Interviewer: The target is a DUF2726 domain-containing protein from Vibrio: MDTTQDNLRKALDKSPLYKRSILNKSERNVYFALKKLTNSFKGEFYIYPQINLGEIISAPDSPTGTAAYSAINSKRVDFCIADRHFNPIAVIEFQGEGHFQGDAKLRDDIKYKAATKAGIYYEPIYDSELSRLDVVLETRLKPILDIANIKNRP

The starting design is a 65-residue minibinder: ELMEQLKKFIKNIIPDSGLSEEEKKHRFYSAFRVYLRRVLGYDDDDDDDDDDDFEEFLEAFYKLL

What is the site like?

Designer: It spans target strand residues Tyr121 to Tyr126 and neighboring helices bearing Tyr112, Thr116, Arg140, Ile144 and Ile147. Every residue we discuss numbered above 65 is the target's; the rest are the binder's. All structures and binding changes here are computed predictions, not measurements.

Interviewer: What comes of changing phenylalanine 9 to leucine, asparagine 12 to glutamine and valine 34 to glycine?

Designer: Predicted affinity decreases. The first two sit in helix 1 and the third in helix 2, but neither design is placed reliably on the target, so contacts offer no explanation. The start remains the parent, the design we build on.

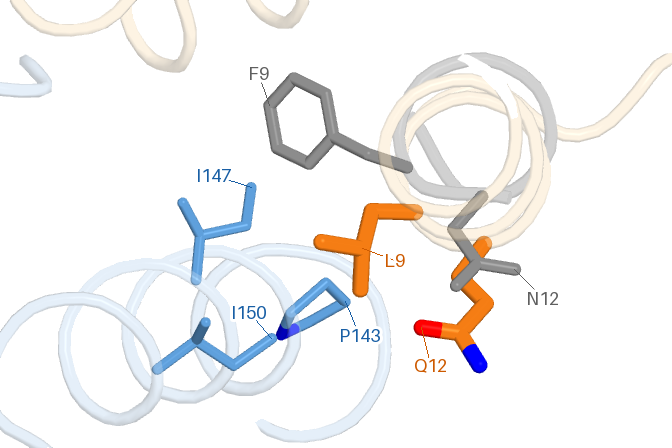
Phenylalanine 9 to leucine and asparagine 12 to glutamine near target Pro143 and Ile147, with the old binder overlaid on the new pose (old side chains gray, new orange, target blue). Here and below, any dashes link polar atoms that lie close in one sampled model; only those that persist from model to model count as bonds in the text.

Interviewer: And arginine 37 to serine?

Designer: That is computed to be favorable, and it becomes the parent. The binder now takes a defined position, with Ser37 in helix 2 grazing target Gly119. A short side chain may fit where arginine is too bulky.

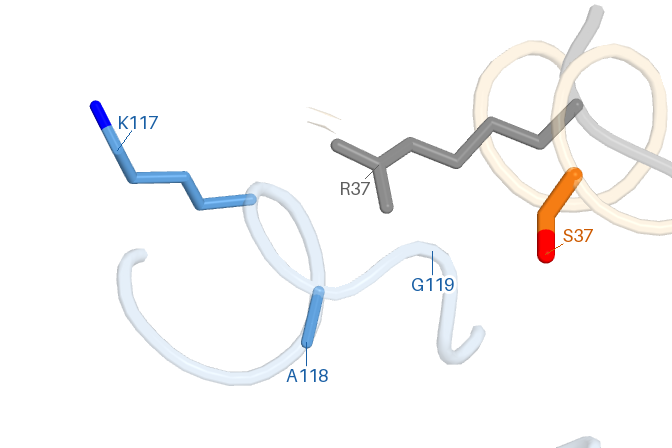
Arginine 37 to serine beside target Lys117, Ala118 and Gly119.

Interviewer: Glutamate 22 to proline with glutamate 23 to lysine?

Designer: The pair is predicted to destabilize the complex greatly. In the parent, Glu22 forms a salt bridge with target Arg107 and Glu23 hydrogen-bonds to Tyr126. The variant has no dependable placement, perhaps because helix 2 loses both acidic partners.

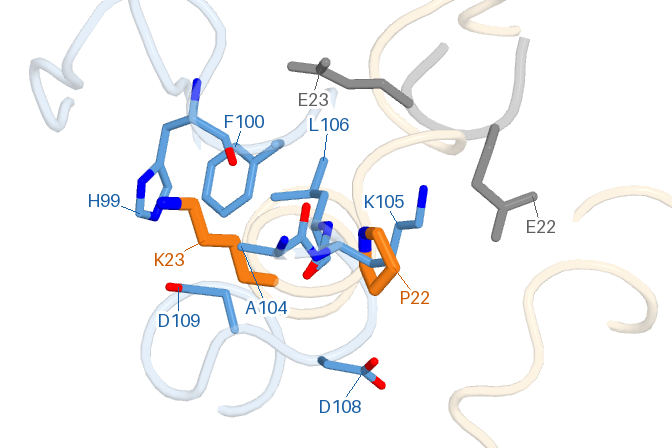
Glutamate 22 to proline and glutamate 23 to lysine, overlaid on the parent's pose near target Phe100, Lys105 and Leu106.

Interviewer: What about glutamine 5 to methionine?

Designer: It is computed to be unfavorable. Gln5 in helix 1 lies against target Asp146 and Ile147, and with methionine the docking becomes uncertain. A long nonpolar chain may be a poor neighbor for aspartate.

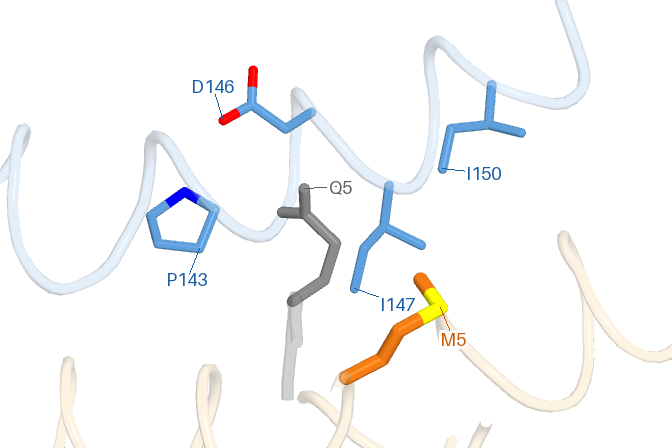
Glutamine 5 to methionine near target Asp146 and Ile147.

Interviewer: Phenylalanine 9 to isoleucine, isoleucine 13 to phenylalanine and valine 34 to leucine?

Designer: Predicted affinity decreases, and no clear arrangement emerges. The parent's Phe9 and Val34 both rest on target Tyr121 and Ile144, while Ile13 brushes Arg140. All three stay hydrophobic, which suggests that shape matters here.

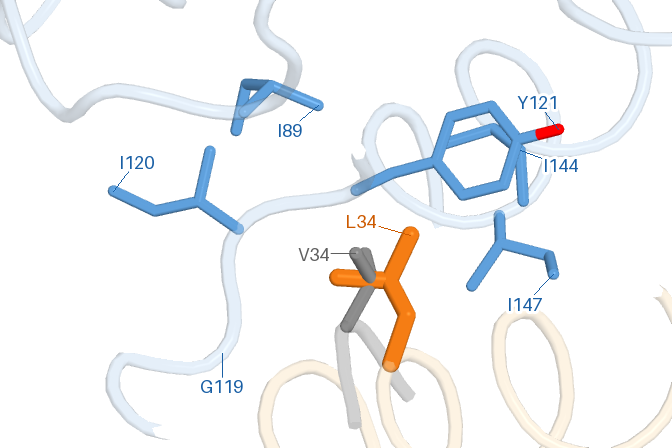
Valine 34 to leucine near target Ile120, Tyr121 and Ile144.

Interviewer: Phenylalanine 9 to leucine with serine 20 to threonine?

Designer: This is computed to be strongly unfavorable, leaving the binder's position unresolved. It removes the ring lying against target Tyr121, Pro143 and Ile144. Loop residue Ser20 only skims Gln101, so the ring is the likelier cause, though it isn't tested alone.

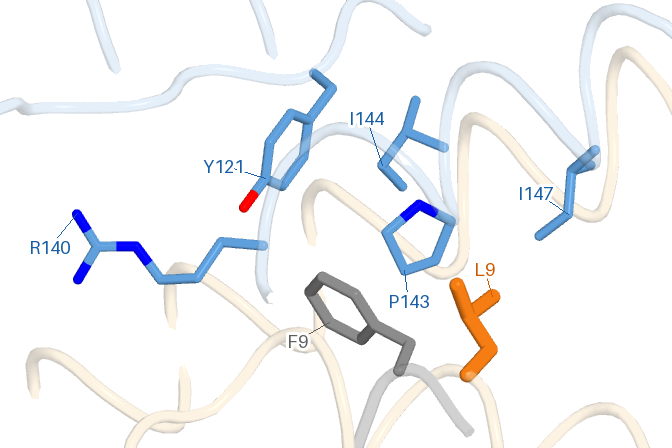
Phenylalanine 9 to leucine near target Tyr121, Pro143 and Ile144.

Interviewer: How about valine 34 to alanine and arginine 38 to isoleucine?

Designer: Predicted affinity increases greatly, and both are carried forward. Position 38 gives up a salt bridge with target Asp83 and a hydrogen bond to the Ala148 backbone, but isoleucine nestles among Ile89, Ile147, Ala148 and Lys151. Ala34 keeps contact with Tyr121, Ser37 settles onto Gly119, and the Val39 backbone hydrogen-bonds to Lys151. Together the replacements may seat helix 2 more snugly on this largely nonpolar patch.

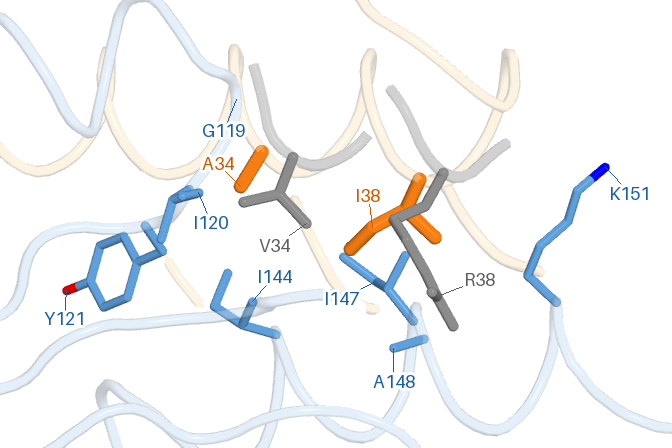
Valine 34 to alanine and arginine 38 to isoleucine near target Tyr121, Ile147, Ala148 and Lys151.

Interviewer: Glutamate 23 to glutamine?

Designer: It is predicted to destabilize the complex. Glutamine keeps the hydrogen bond and packing with target Tyr126, while binder Leu19 shifts from Tyr126 to Arg140. The negative charge may matter, but the contacts don't show why.

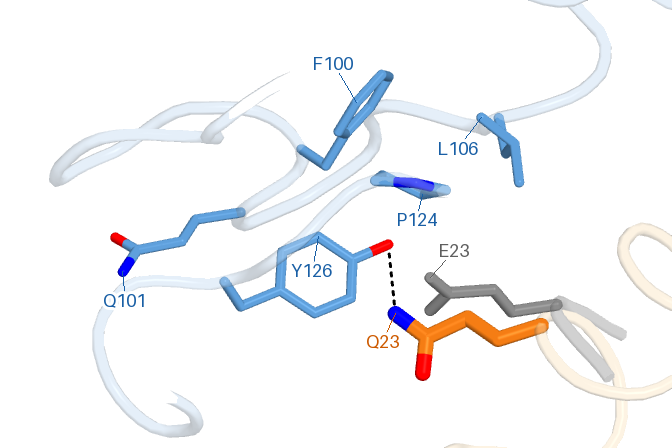
Glutamate 23 to glutamine near target Leu106 and Tyr126.

Interviewer: Arginine 27 to phenylalanine plus alanine 31 to isoleucine?

Designer: Predicted affinity decreases sharply, with no trustworthy docking. In the parent's helix 2, Arg27 pairs with target Glu123 and hydrogen-bonds to the Pro124 backbone. Phenylalanine can do neither, and isoleucine may crowd Tyr121, where Ala31 sits.

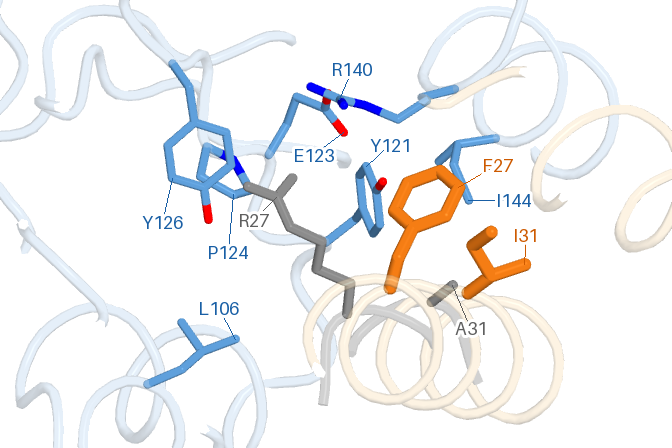
Arginine 27 to phenylalanine and alanine 31 to isoleucine near target Tyr121, Glu123 and Pro124.

Interviewer: Leucine 2 to proline and tyrosine 29 to arginine?

Designer: They are predicted to stabilize the complex, giving a new parent. Pro2, at the start of helix 1, keeps target Ile150 but loses Ile147, and Arg29 meets Thr116 more lightly than tyrosine does. The gain may be indirect, since binder Asp44 acquires a salt bridge with Lys117.

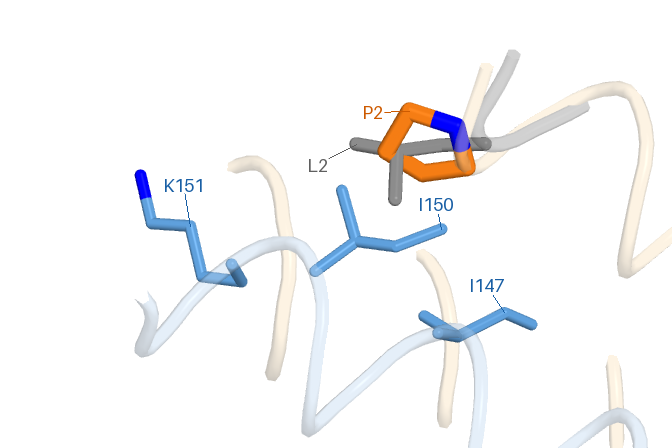
Leucine 2 to proline near target Ile147 and Ile150.

Interviewer: What does serine 30 to isoleucine do?

Designer: It is computed to be highly unfavorable. Ser30, midway along helix 2, hydrogen-bonds to target Thr116 and the Tyr122 backbone. Isoleucine removes the hydroxyl and adds branched bulk, which probably explains why the binder no longer finds a clear seat.

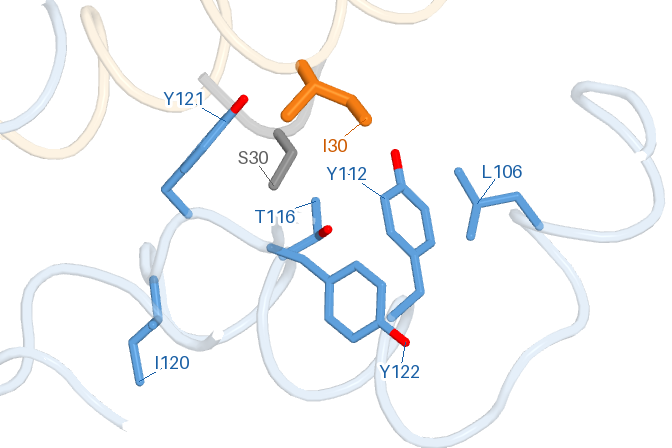
Serine 30 to isoleucine near target Thr116, Tyr121 and Tyr122.

Interviewer: Phenylalanine 28 to leucine with phenylalanine 54 to isoleucine?

Designer: Predicted affinity decreases. Neither position, in helices 2 and 3, consistently touches the target before or after. Contacts shift elsewhere, including loss of binder Asp16's salt bridge with Arg132, so the rings may support the binder's own fold.

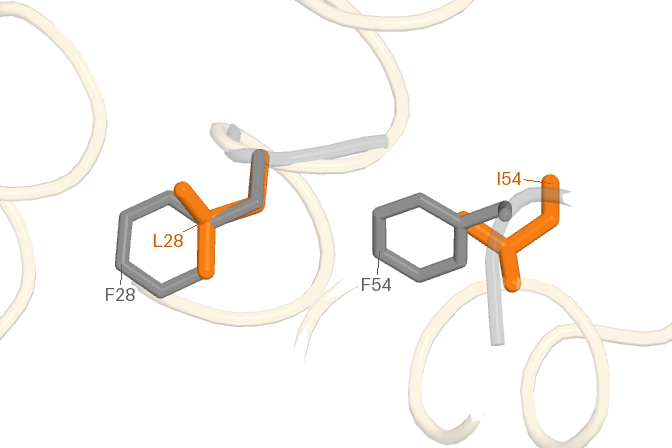
Phenylalanine 28 to leucine and phenylalanine 54 to isoleucine, with no target residue close enough to draw.

Interviewer: Valine 39 to tryptophan?

Designer: The replacement is computed to be unfavorable. Tryptophan reaches from helix 2 to target Ile150 and Lys151, but the backbone hydrogen bond to Lys151 goes, and binder Pro2, Phe9 and Ile13 each lose packing. The large ring may nudge helix 1 aside.

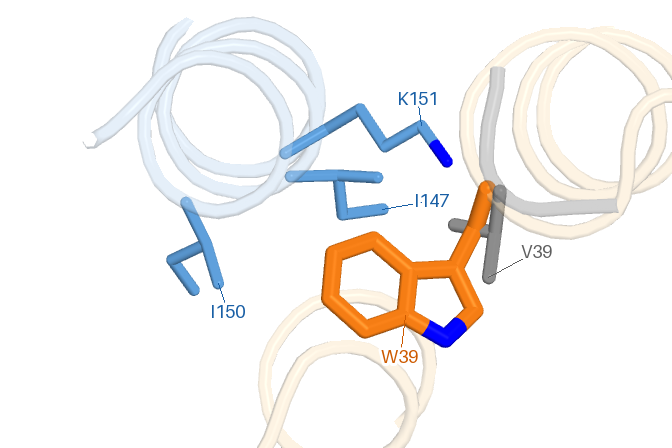
Valine 39 to tryptophan near target Ile150 and Lys151.

Interviewer: Glutamine 5 to leucine and tyrosine 35 to lysine?

Designer: Together they are predicted to destabilize the complex severely, and the pose becomes doubtful. Both parent residues lean on target Ile147. Charged lysine may cover it poorly, and leucine, like methionine, may suit Asp146 badly; their effects can't be separated.

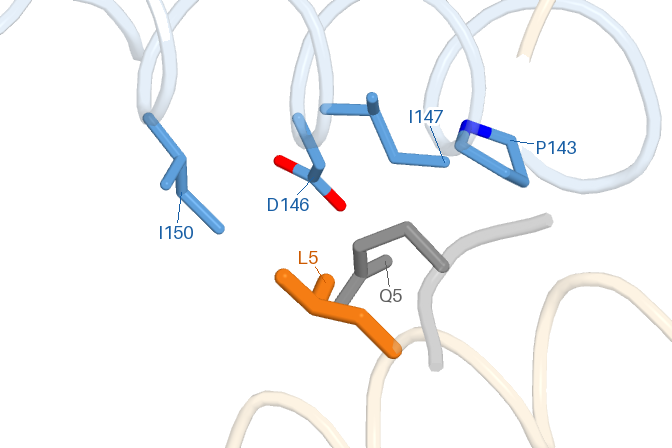
Glutamine 5 to leucine near target Asp146 and Ile147.

Interviewer: And histidine 26 to phenylalanine?

Designer: There is a large decrease in predicted affinity. This helix 2 position keeps target Leu106 and Tyr112 but trades Arg107 for Phe100 and Asp103, while binder Phe9 leaves Tyr121. The smaller, polar histidine may keep the whole interface better aligned.

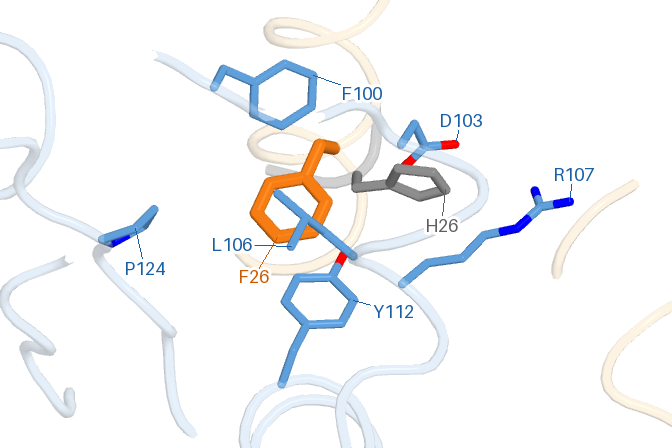
Histidine 26 to phenylalanine near target Phe100, Leu106, Arg107 and Tyr112.

Interviewer: Glutamine 5 to alanine, aspartate 44 to glycine and alanine 60 to glutamate?

Designer: Predicted affinity increases, and this variant becomes the parent. Ala5 keeps target Ile147 and releases Asp146, loop residue 44 loses its salt bridge with Lys117, and position 60 in helix 3 still has no lasting contact. These contacts don't explain the gain, though alanine's preference for helices might contribute.

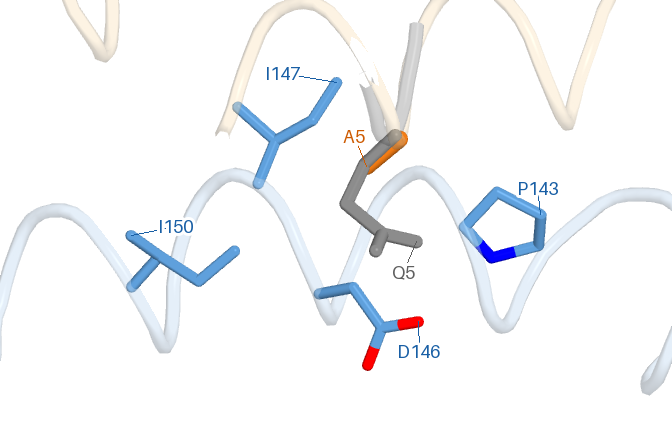
Glutamine 5 to alanine near target Asp146 and Ile147.

Interviewer: Phenylalanine 9 to leucine with alanine 31 to tryptophan?

Designer: That is computed to be very unfavorable. Trp31 extends beyond target Tyr121 to Ile144 and Ile147, but Leu9 retains only Pro143, and binder Asn12 loses its hydrogen bond to the Thr139 backbone. Tryptophan may wedge helix 1 away.

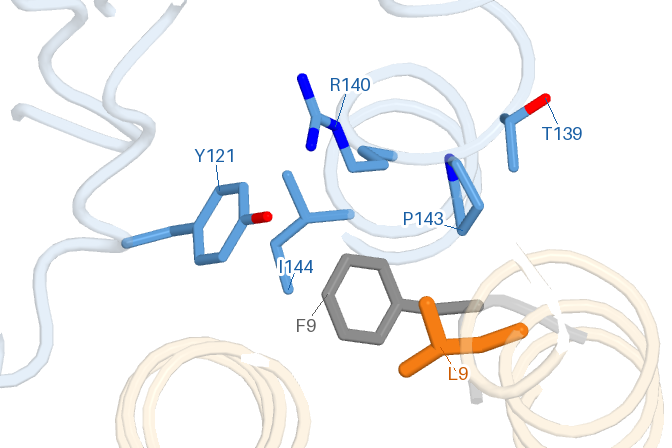
Phenylalanine 9 to leucine near target Tyr121, Thr139, Pro143 and Ile144.

Interviewer: Which design comes out best?

Designer: The last parent, with far higher predicted affinity than the start and a confidently modelled interface. It carries Pro2, Ala5, Arg29, Ala34, Ser37, Ile38, Gly44 and Glu60: EPMEALKKFIKNIIPDSGLSEEEKKHRFRSAFRAYLSIVLGYDGDDDDDDDDDFEEFLEEFYKLL

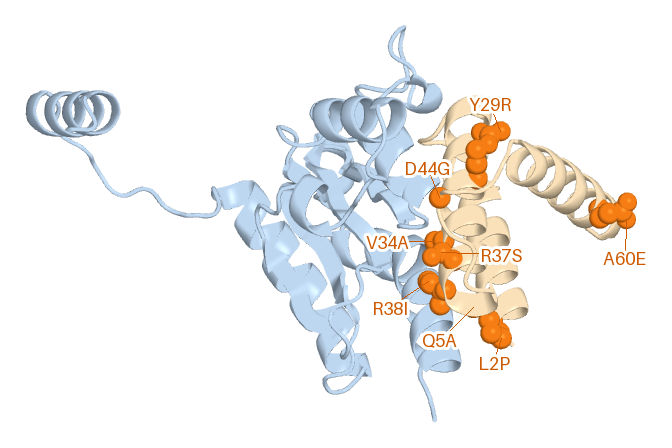
The final complex, with the target pale blue, the binder pale orange and side chains that differ from the start as orange spheres.

Interviewer: So what does this target want from a binder?

Designer: The predictions favor hydrophobic cover from target Tyr121 to Ile147, supplied by binder Phe9, Tyr35 and Ile38, with small residues at 5, 31, 34 and 37. Much of that rests on combined replacements; only Ser37 is isolated as a gain. Alongside, they favor specific polar residues: Glu23 by target Tyr126, His26 by Tyr112, Arg27 opposite Glu123, and Ser30 bonding to Thr116 and the Tyr122 backbone.

They argue against added bulk at 30, 31 or 39, long nonpolar chains at 5, phenylalanine at 26 and loss of the charge at 23. Every variant lacking Phe9 also has lower predicted affinity than its parent, as does the one replacing both Phe28 and Phe54, so those rings appear worth keeping.